# Meeting a mixed surface: a small binder on an N-acetyltransferase

How can one small protein satisfy a surface that is oily in one place and charged in the next? The target is the ribosomal-protein-alanine N-acetyltransferase from Cyanophyceae, possibly one domain of it. The site offers tryptophans and other nonpolar side chains, a cluster of arginines, several scattered glutamates, and a strand whose backbone can pair with a neighbour. A binder of 70 residues must answer each in the right spot.

Every structure here is a computed model, and each ranking reflects how good an interface is predicted to be; no experiment stands behind either.

Target sequence: MEPSALELRPLAIKDLDSIVQLDQCCLGGFWSRQSYEQELNRPQHTVLVVATLDQVWGCGVSWGIGDELHIVLLMVHPQCRRQGFGGLLLCRLLQLAHQRGDRQWATLEVRASNQSALRLYQQFEFEVVGRRPRYYEHPEEDALILWRNHLNTPAVGVILESQRQAWQNRVSSHGWVLVDLS

Starting binder sequence: MRRVYELTPIGEPPFRAVDEDGDPVTIIAEILRARDLRTGTEKIVYPGRYVIEYPDGKRVSLWSSRLFRD

The predicted pose of the binder on its target:
Amino acid sequence: MEPSALELRPLAIKDLDSIVQLDQCCLGGFWSRQSYEQELNRPQHTVLVVATLDQVWGCGVSWGIGDELHIVLLMVHPQCRRQGFGGLLLCRLLQLAHQRGDRQWATLEVRASNQSALRLYQQFEFEVVGRRPRYYEHPEEDALILWRNHLNTPAVGVILESQRQAWQNRVSSHGWVLVDLS
Amino acid sequence: MRRVYELTPIGEPPFRAVDEDGDPVTIIAEILRARDLRTGTEKIVYPGRYVIEYPDGKRVSLWSSRLFRD
Repeated sequence: MEPSALELRPLAIKDLDSIVQLDQCCLGGFWSRQSYEQELNRPQHTVLVVATLDQVWGCGVSWGIGDELHIVLLMVHPQCRRQGFGGLLLCRLLQLAHQRGDRQWATLEVRASNQSALRLYQQFEFEVVGRRPRYYEHPEEDALILWRNHLNTPAVGVILESQRQAWQNRVSSHGWVLVDLS
Repeated sequence: MRRVYELTPIGEPPFRAVDEDGDPVTIIAEILRARDLRTGTEKIVYPGRYVIEYPDGKRVSLWSSRLFRD
């Protein structure tokens, strides 16, 4: 059986139709095609995908603003859950921000009920620091505000590289041949 | 160990700006009432949350580190 090739790389124009379908599948139509296309023109914004030839299977988006990195989106196609894609995407977004050197911490919001995402974020040393009542709609739900400190220290670079290897190994253990072009 | 706050907006005047790439944005700088969930002590934080809004309606929230740092 031939191994399946999977690319970890920046979003490209060729991916726009597929990423819109992923958005519809995971988030019910959160961003338009134009919204994703505009991210390509914003150097402080990063969009990474895990993709086969014509299919985006996962996407992570971060925005750098001042000394903060905001994790804006992290979505994985339901058919590829629990194969390490979310952790790989998150790890690489944090590595890129660390390599840039001027982001001191990362932040994000998440639905209070999303235990899978909370467990993932905790593995990357995000901590709950705030709660915003009734932040989300459809259904109405509180947000938890998470914070990861010390993103710009040399020790974090070593930690993130060790995590990168572990998540890459998890992806490969599911039969993927990962090609890192990020 | 780390404080966790309940965050309630009490004001949010908008103003126009540009982002670090020179693109126009609207910034909504929220005034927050932050209630420490362990003690019940409250403080007013401004800015507590910045919302950056692009002309196409995309938004991101930045949660001021002043809320969460010791």

Each variant below is compared with the parent, the best design so far. The starting binder is the first parent.

## Around Tyr135 and Trp147 of the target

What happens if binder Arg49 to Thr is combined with Phe68 to Leu? In the parent, strand residue Arg49 hydrogen-bonds to target Tyr135 and lies against it, though close to the like charge of Arg132. Loop residue Phe68 rests on target Val129, Ile145 and Trp147. The double variant is predicted to bind more weakly, so the parent stays. The model finds no dependable placement, so no new contacts can be read. Thr is shorter and uncharged, and Leu lacks an aromatic ring; either loss might matter, and the pair cannot say which.

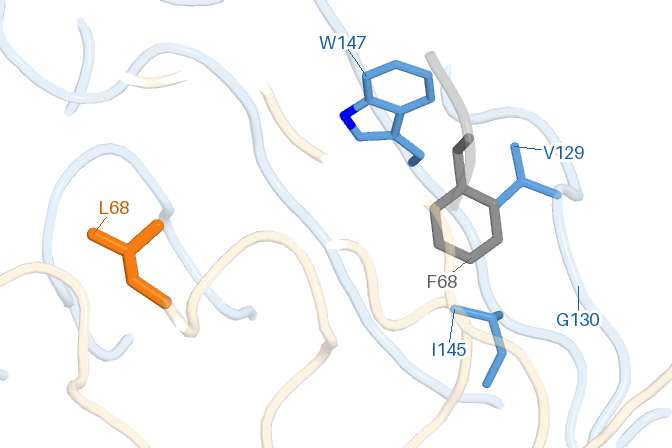
Phe68 to Leu laid onto the earlier design's pose, with the old side chain gray, the new one orange, and target Val129, Gly130, Ile145 and Trp147 blue. These views use one predicted model apiece and draw its polar contacts as dashes; the text follows the consensus of the predictions, so the two can differ.

Can the first binder strand take an acid, with Leu7 to Asp made alongside Arg59 to Val? Leu7 pairs backbone to backbone with target Arg131, while Arg59 makes only slight contact with target Trp63. This variant, too, is expected to reduce affinity, and the parent is kept. Its pose is unreliable. Putting a charge where an oily side chain sat is one possible cause, but the Arg59 mutation is not separated from it.

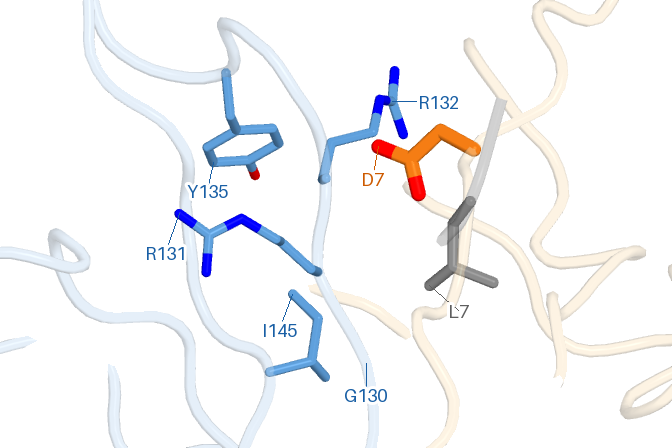
Leu7 to Asp laid onto the earlier design's pose, with target Gly130, Arg131, Arg132, Tyr135 and Ile145.

How does the interface respond to Asp21 to Glu together with Ser61 to Leu? Asp21, in a loop, touches target Arg42 and Pro43. Ser61 hydrogen-bonds to His70 through its own backbone and also to Tyr135. The prediction is weaker binding, and the parent stands. No trustworthy pose emerges. Glu keeps the charge of Asp, whereas Leu has no polar group to offer Tyr135, so Ser61 may be the more sensitive site; the pairing leaves that unproven.

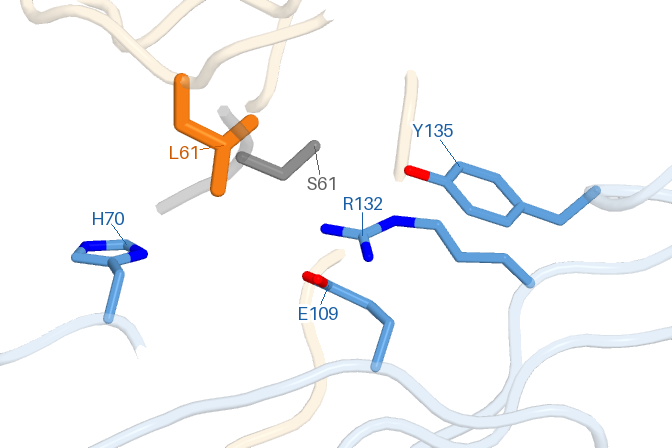
Ser61 to Leu, with target His70, Glu109, Arg132 and Tyr135.

## From the Val128–Arg131 strand out to Trp31

What does one extra carbon do in Val4 to Leu? Val4 sits in the loop before the first binder strand, against target Val128, Val129 and Gly130. The variant is predicted to bind more tightly and becomes the new parent, carrying Leu4 forward. Leu4 touches the same three residues. Elsewhere, Leu7 now rests on Gly130 and Arg131, and Asp56 reaches Gln34, while Val60 and the Ser61 backbone let go of His70. A larger nonpolar side chain suits this nonpolar stretch, though the contacts do not fully account for the gain.

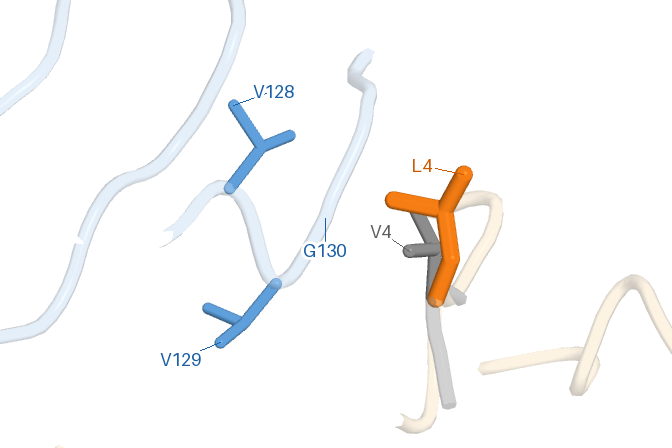
Val4 to Leu, with target Val128, Val129 and Gly130.

Could an aromatic ring serve at position 59, in Arg59 to Phe with Arg69 to Lys? In the new parent, the Arg59 backbone hydrogen-bonds to target Trp31, and Arg69 lies against Trp105. Affinity is expected to fall sharply, and the parent remains. The model commits to no clear pose. Phe gives up a positive charge and Lys keeps one, but the contacts do not reveal which mutation does the harm.

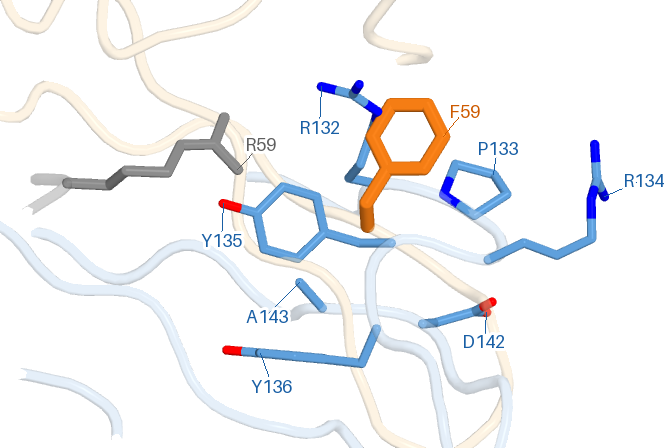
Arg59 to Phe laid onto the earlier design's pose, with target Arg132, Pro133, Arg134, Tyr135, Tyr136, Asp142 and Ala143.

## Meeting Glu68, Glu109 and Glu127

Does the loop near target Trp105 have use for a ring, as in Ser65 to Phe? Ser65 hydrogen-bonds to target Glu68 with both its backbone and its side chain, and rests against it. The variant is predicted to bind far more weakly, leaving the parent in place. Its pose is not dependable. A likely reason is that Phe is bulky and cannot hydrogen-bond to Glu68 through its side chain.

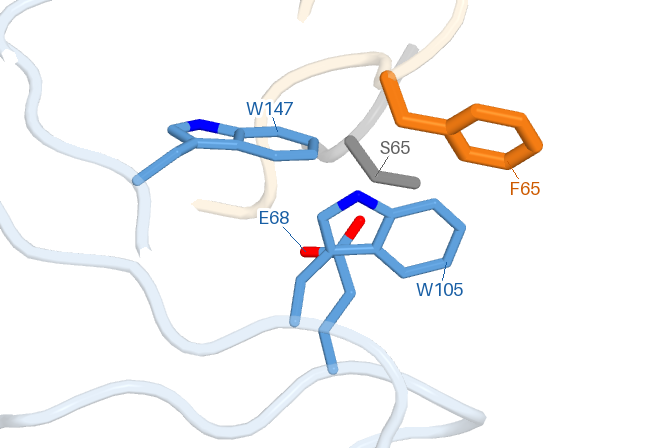
Ser65 to Phe, with target Glu68, Trp105 and Trp147.

Is any aromatic residue enough at position 63, or does Trp63 to Phe change matters? The binder's Trp63 hydrogen-bonds to target Glu109 and packs against Arg132, Tyr135 and Ile145. The mutation is expected to reduce affinity greatly, so Trp63 stays. No reliable new contacts are available. Phe is still aromatic, but it is smaller and has no polar group for Glu109, which may be the cost.

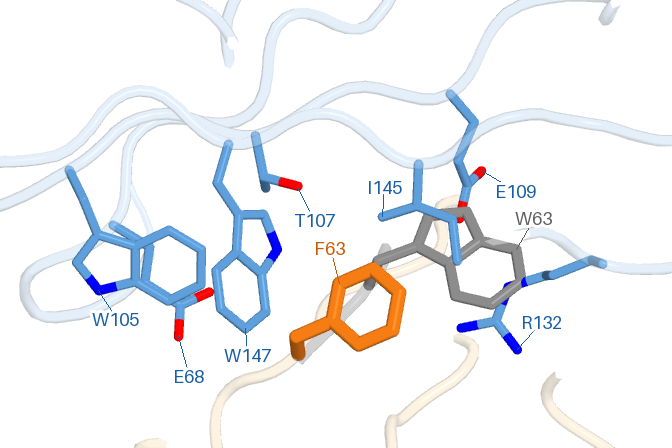
Binder Trp63 to Phe, with target Glu68, Trp105, Thr107, Glu109, Arg132, Ile145 and Trp147.

What if the chain's start turns nonpolar, with Arg2 to Phe? Arg2 forms a salt bridge with target Glu127. Much weaker binding is predicted, and the parent is retained. The pose is again uncertain. Phe carries no charge to pair with Glu127, a plausible explanation.

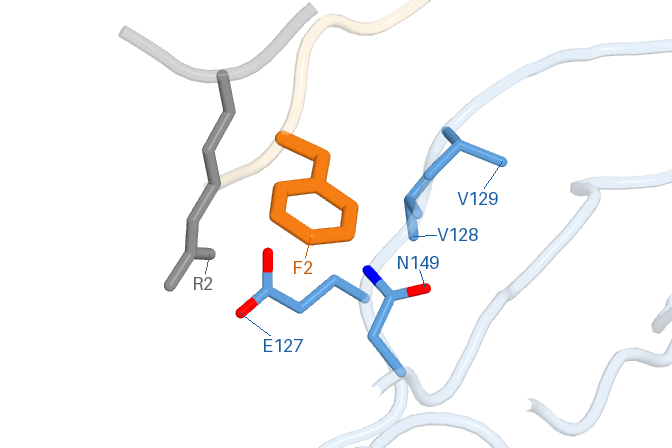
Arg2 to Phe, with target Glu127, Val128, Val129 and Asn149.

## Between Trp63 and Arg131 of the target

Can more nonpolar bulk help, through Leu32 to Trp and Val60 to Ile? Leu32 only grazes target Arg132; Val60 sits among Trp31, Trp63 and Val72. The pair is expected to lower affinity by a wide margin, and neither mutation is kept. The model gives no settled pose. Both new side chains are larger, so crowding is possible, but the blame cannot yet be divided.

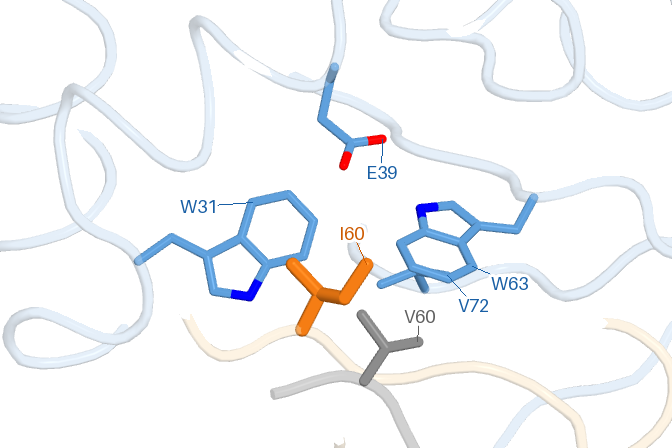
Val60 to Ile laid onto the earlier design's pose, with target Trp31, Glu39, Trp63 and Val72.

What follows from reversing a charge, Glu6 to Arg? Glu6, on the first binder strand, lies against target Pro133. The variant is predicted to bind far more weakly, and Glu6 remains. No firm pose is found. With target Arg131 and Arg132 in this region, a positive side chain probably meets repulsion.

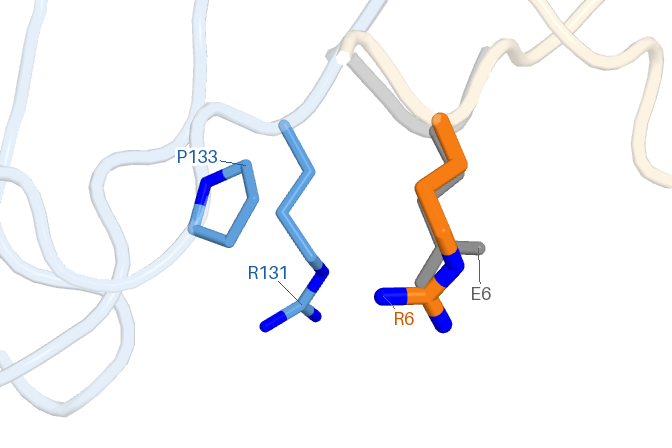
Glu6 to Arg, with target Arg131 and Pro133.

Will Leu7 to Met and Arg59 to Pro be tolerated together? Leu7 packs on target Gly130, Arg131 and Arg132 and keeps its backbone pairing with Arg131; the Arg59 backbone holds Trp31. A large loss of affinity is expected, so the parent is unchanged. Its placement cannot be trusted. Met is also nonpolar, while Pro stiffens the backbone and suits strands poorly, so Pro is the likelier culprit, though not an isolated one.

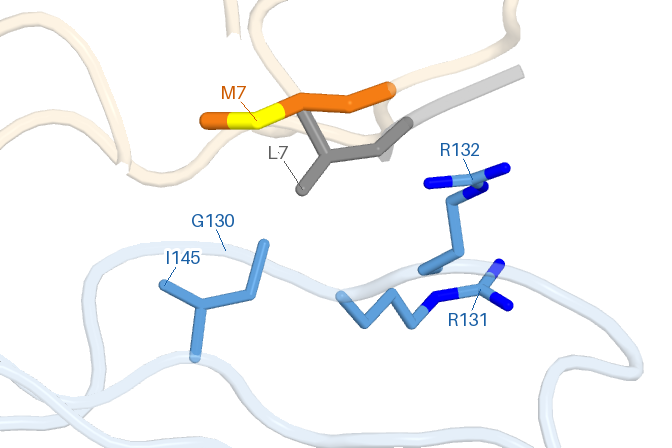
Leu7 to Met, with target Gly130, Arg131, Arg132 and Ile145.

And Val60 to Ile alone? The parent's Val60 still touches Trp31, Trp63 and Val72. On its own, the mutation is predicted to weaken binding greatly, and Val60 stays. This time there is a pose to read: Ile60 keeps Trp63 and Val72, gains Ile65 and His70, and loses Trp31. Leu7 loses its packing on Gly130 and Arg131, and Asp19 its salt bridge with Arg42, while Glu20 and Arg69 gain polar contacts with Gly66 and Glu68. The slightly larger side chain may shift the fit, but the contacts alone do not explain so large a drop.

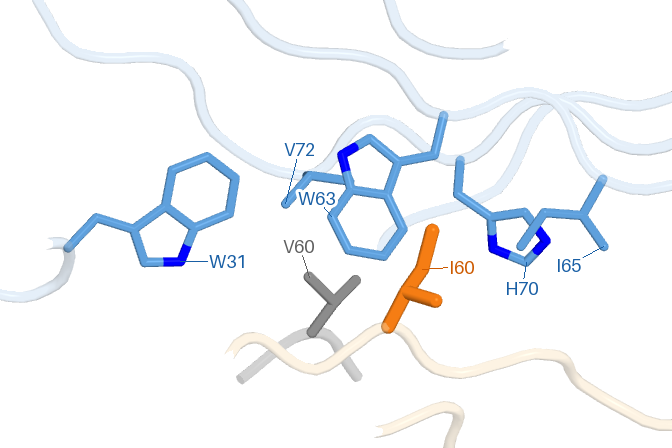
Val60 to Ile, with target Trp31, Trp63, Ile65, His70 and Val72.

## The helix at Ser35 to Glu39, and nearby Arg42

How do neighbouring charges matter in Lys58 to Arg with Arg59 to Glu? Lys58 touches Trp31 and Ser35, hydrogen-bonds to Gln38 and forms a salt bridge with Glu39, all on the target, despite nearby Arg42. The Arg59 backbone bonds to Trp31. Affinity is expected to drop steeply, and the parent holds. The pose is unresolved. Arg preserves the charge at 58 and Glu reverses it at 59, but the pair does not show which matters.

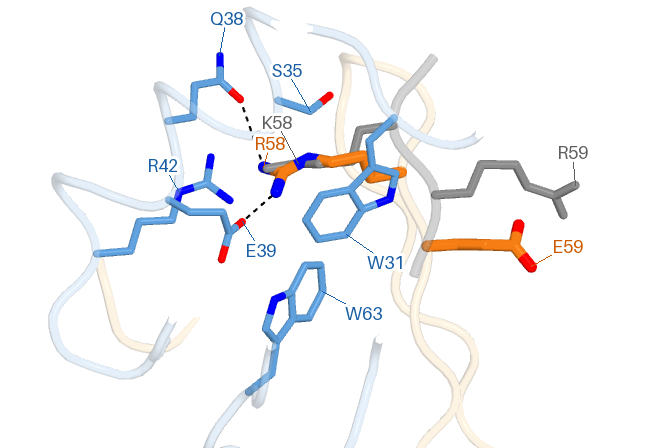
Lys58 to Arg and Arg59 to Glu, with target Trp31, Ser35, Gln38, Glu39, Arg42 and Trp63.

What do two leucines do, in Tyr5 to Leu and Asp21 to Leu? Tyr5 pairs through its backbone with target Val129 and Arg131, and Asp21 forms a salt bridge with Arg42. This variant is predicted to bind far more tightly; it becomes the parent, with Leu5 and Leu21 joining Leu4. Leu5 keeps the backbone pairing, and Leu21 now packs on Asn41 and Arg42. The pairing does not depend on the Tyr side chain, which may be why Leu is accepted, but the contacts do not explain the size of the gain or divide the credit.

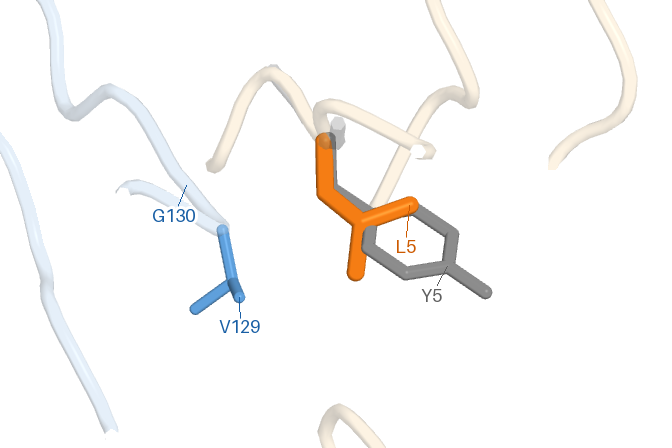
Tyr5 to Leu, with target Val129 and Gly130.

Does Lys58 to Arg by itself suit this parent? Lys58 now touches Trp31 and Ser35, hydrogen-bonds to the Ser35 backbone and to Gln38, and holds its salt bridge with Glu39. The mutation is expected to reduce affinity severely, so Lys58 stays. Arg58 retains the salt bridge and packs on Trp31, Ser35, Gln38 and Trp63, but both hydrogen bonds vanish and Arg42 lies close. The Arg59 backbone also loses Trp31. Fewer polar contacts beside a like charge offer a reasonable, partial explanation.

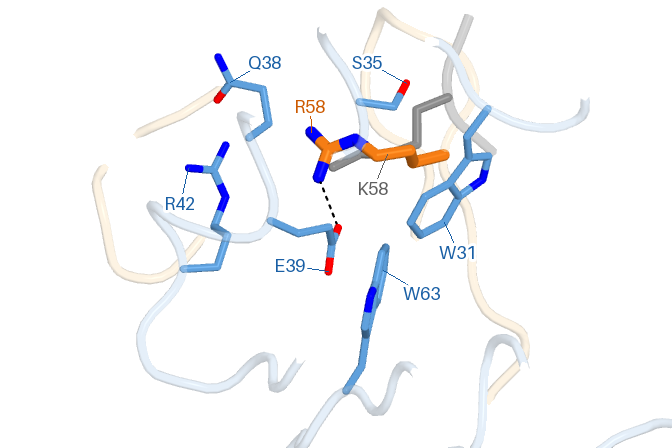
Lys58 to Arg, with target Trp31, Ser35, Gln38, Glu39, Arg42 and Trp63.

The best design is therefore the starting binder with Val4, Tyr5 and Asp21 all changed to Leu, and it is predicted to bind far more tightly than the start.

Best design sequence: MRRLLELTPIGEPPFRAVDELGDPVTIIAEILRARDLRTGTEKIVYPGRYVIEYPDGKRVSLWSSRLFRD

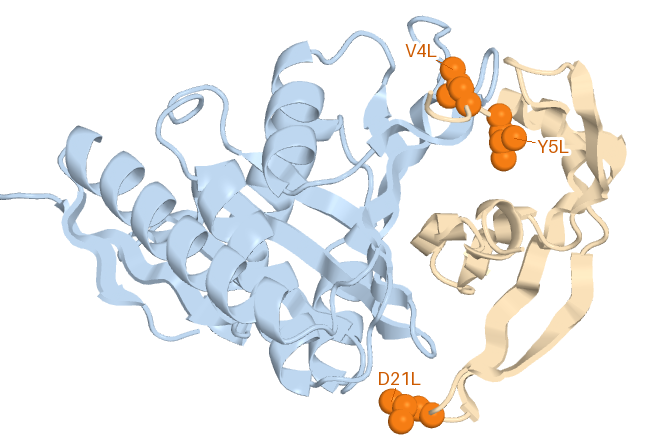
The whole final complex, with the target pale blue, the binder pale orange, and the side chains that differ from the start as orange spheres.

## What this target wants from a binder

The predictions favor a nonpolar first strand and lead-in: Leu4 over Val4, and Leu5 with its backbone pairing intact. Leu5 and Leu21 are supported only as a pair. Leu7 also looks worth keeping, though its replacements were always tested alongside changes at 59.

They favor matched charge at the edges: Arg2 for Glu127, Glu6 near the target's arginines, and Lys58 for Glu39. Charge alone is not enough, since Arg58 keeps the salt bridge and still fares far worse.

In the middle, they favor a compact Val60 between the target's tryptophans, a Trp at binder position 63 that both packs and reaches Glu109, and a small, polar Ser65 beside Glu68. Avoid extra bulk at 60 and 65, and avoid treating Phe as equal to Trp at 63.

Evidence is softer elsewhere. Val, Phe, Pro and Glu at 59 all appear in weaker variants, but never alone, so keeping Arg59 is prudent rather than proven. The same caution applies to Arg49, Ser61, Phe68 and Arg69.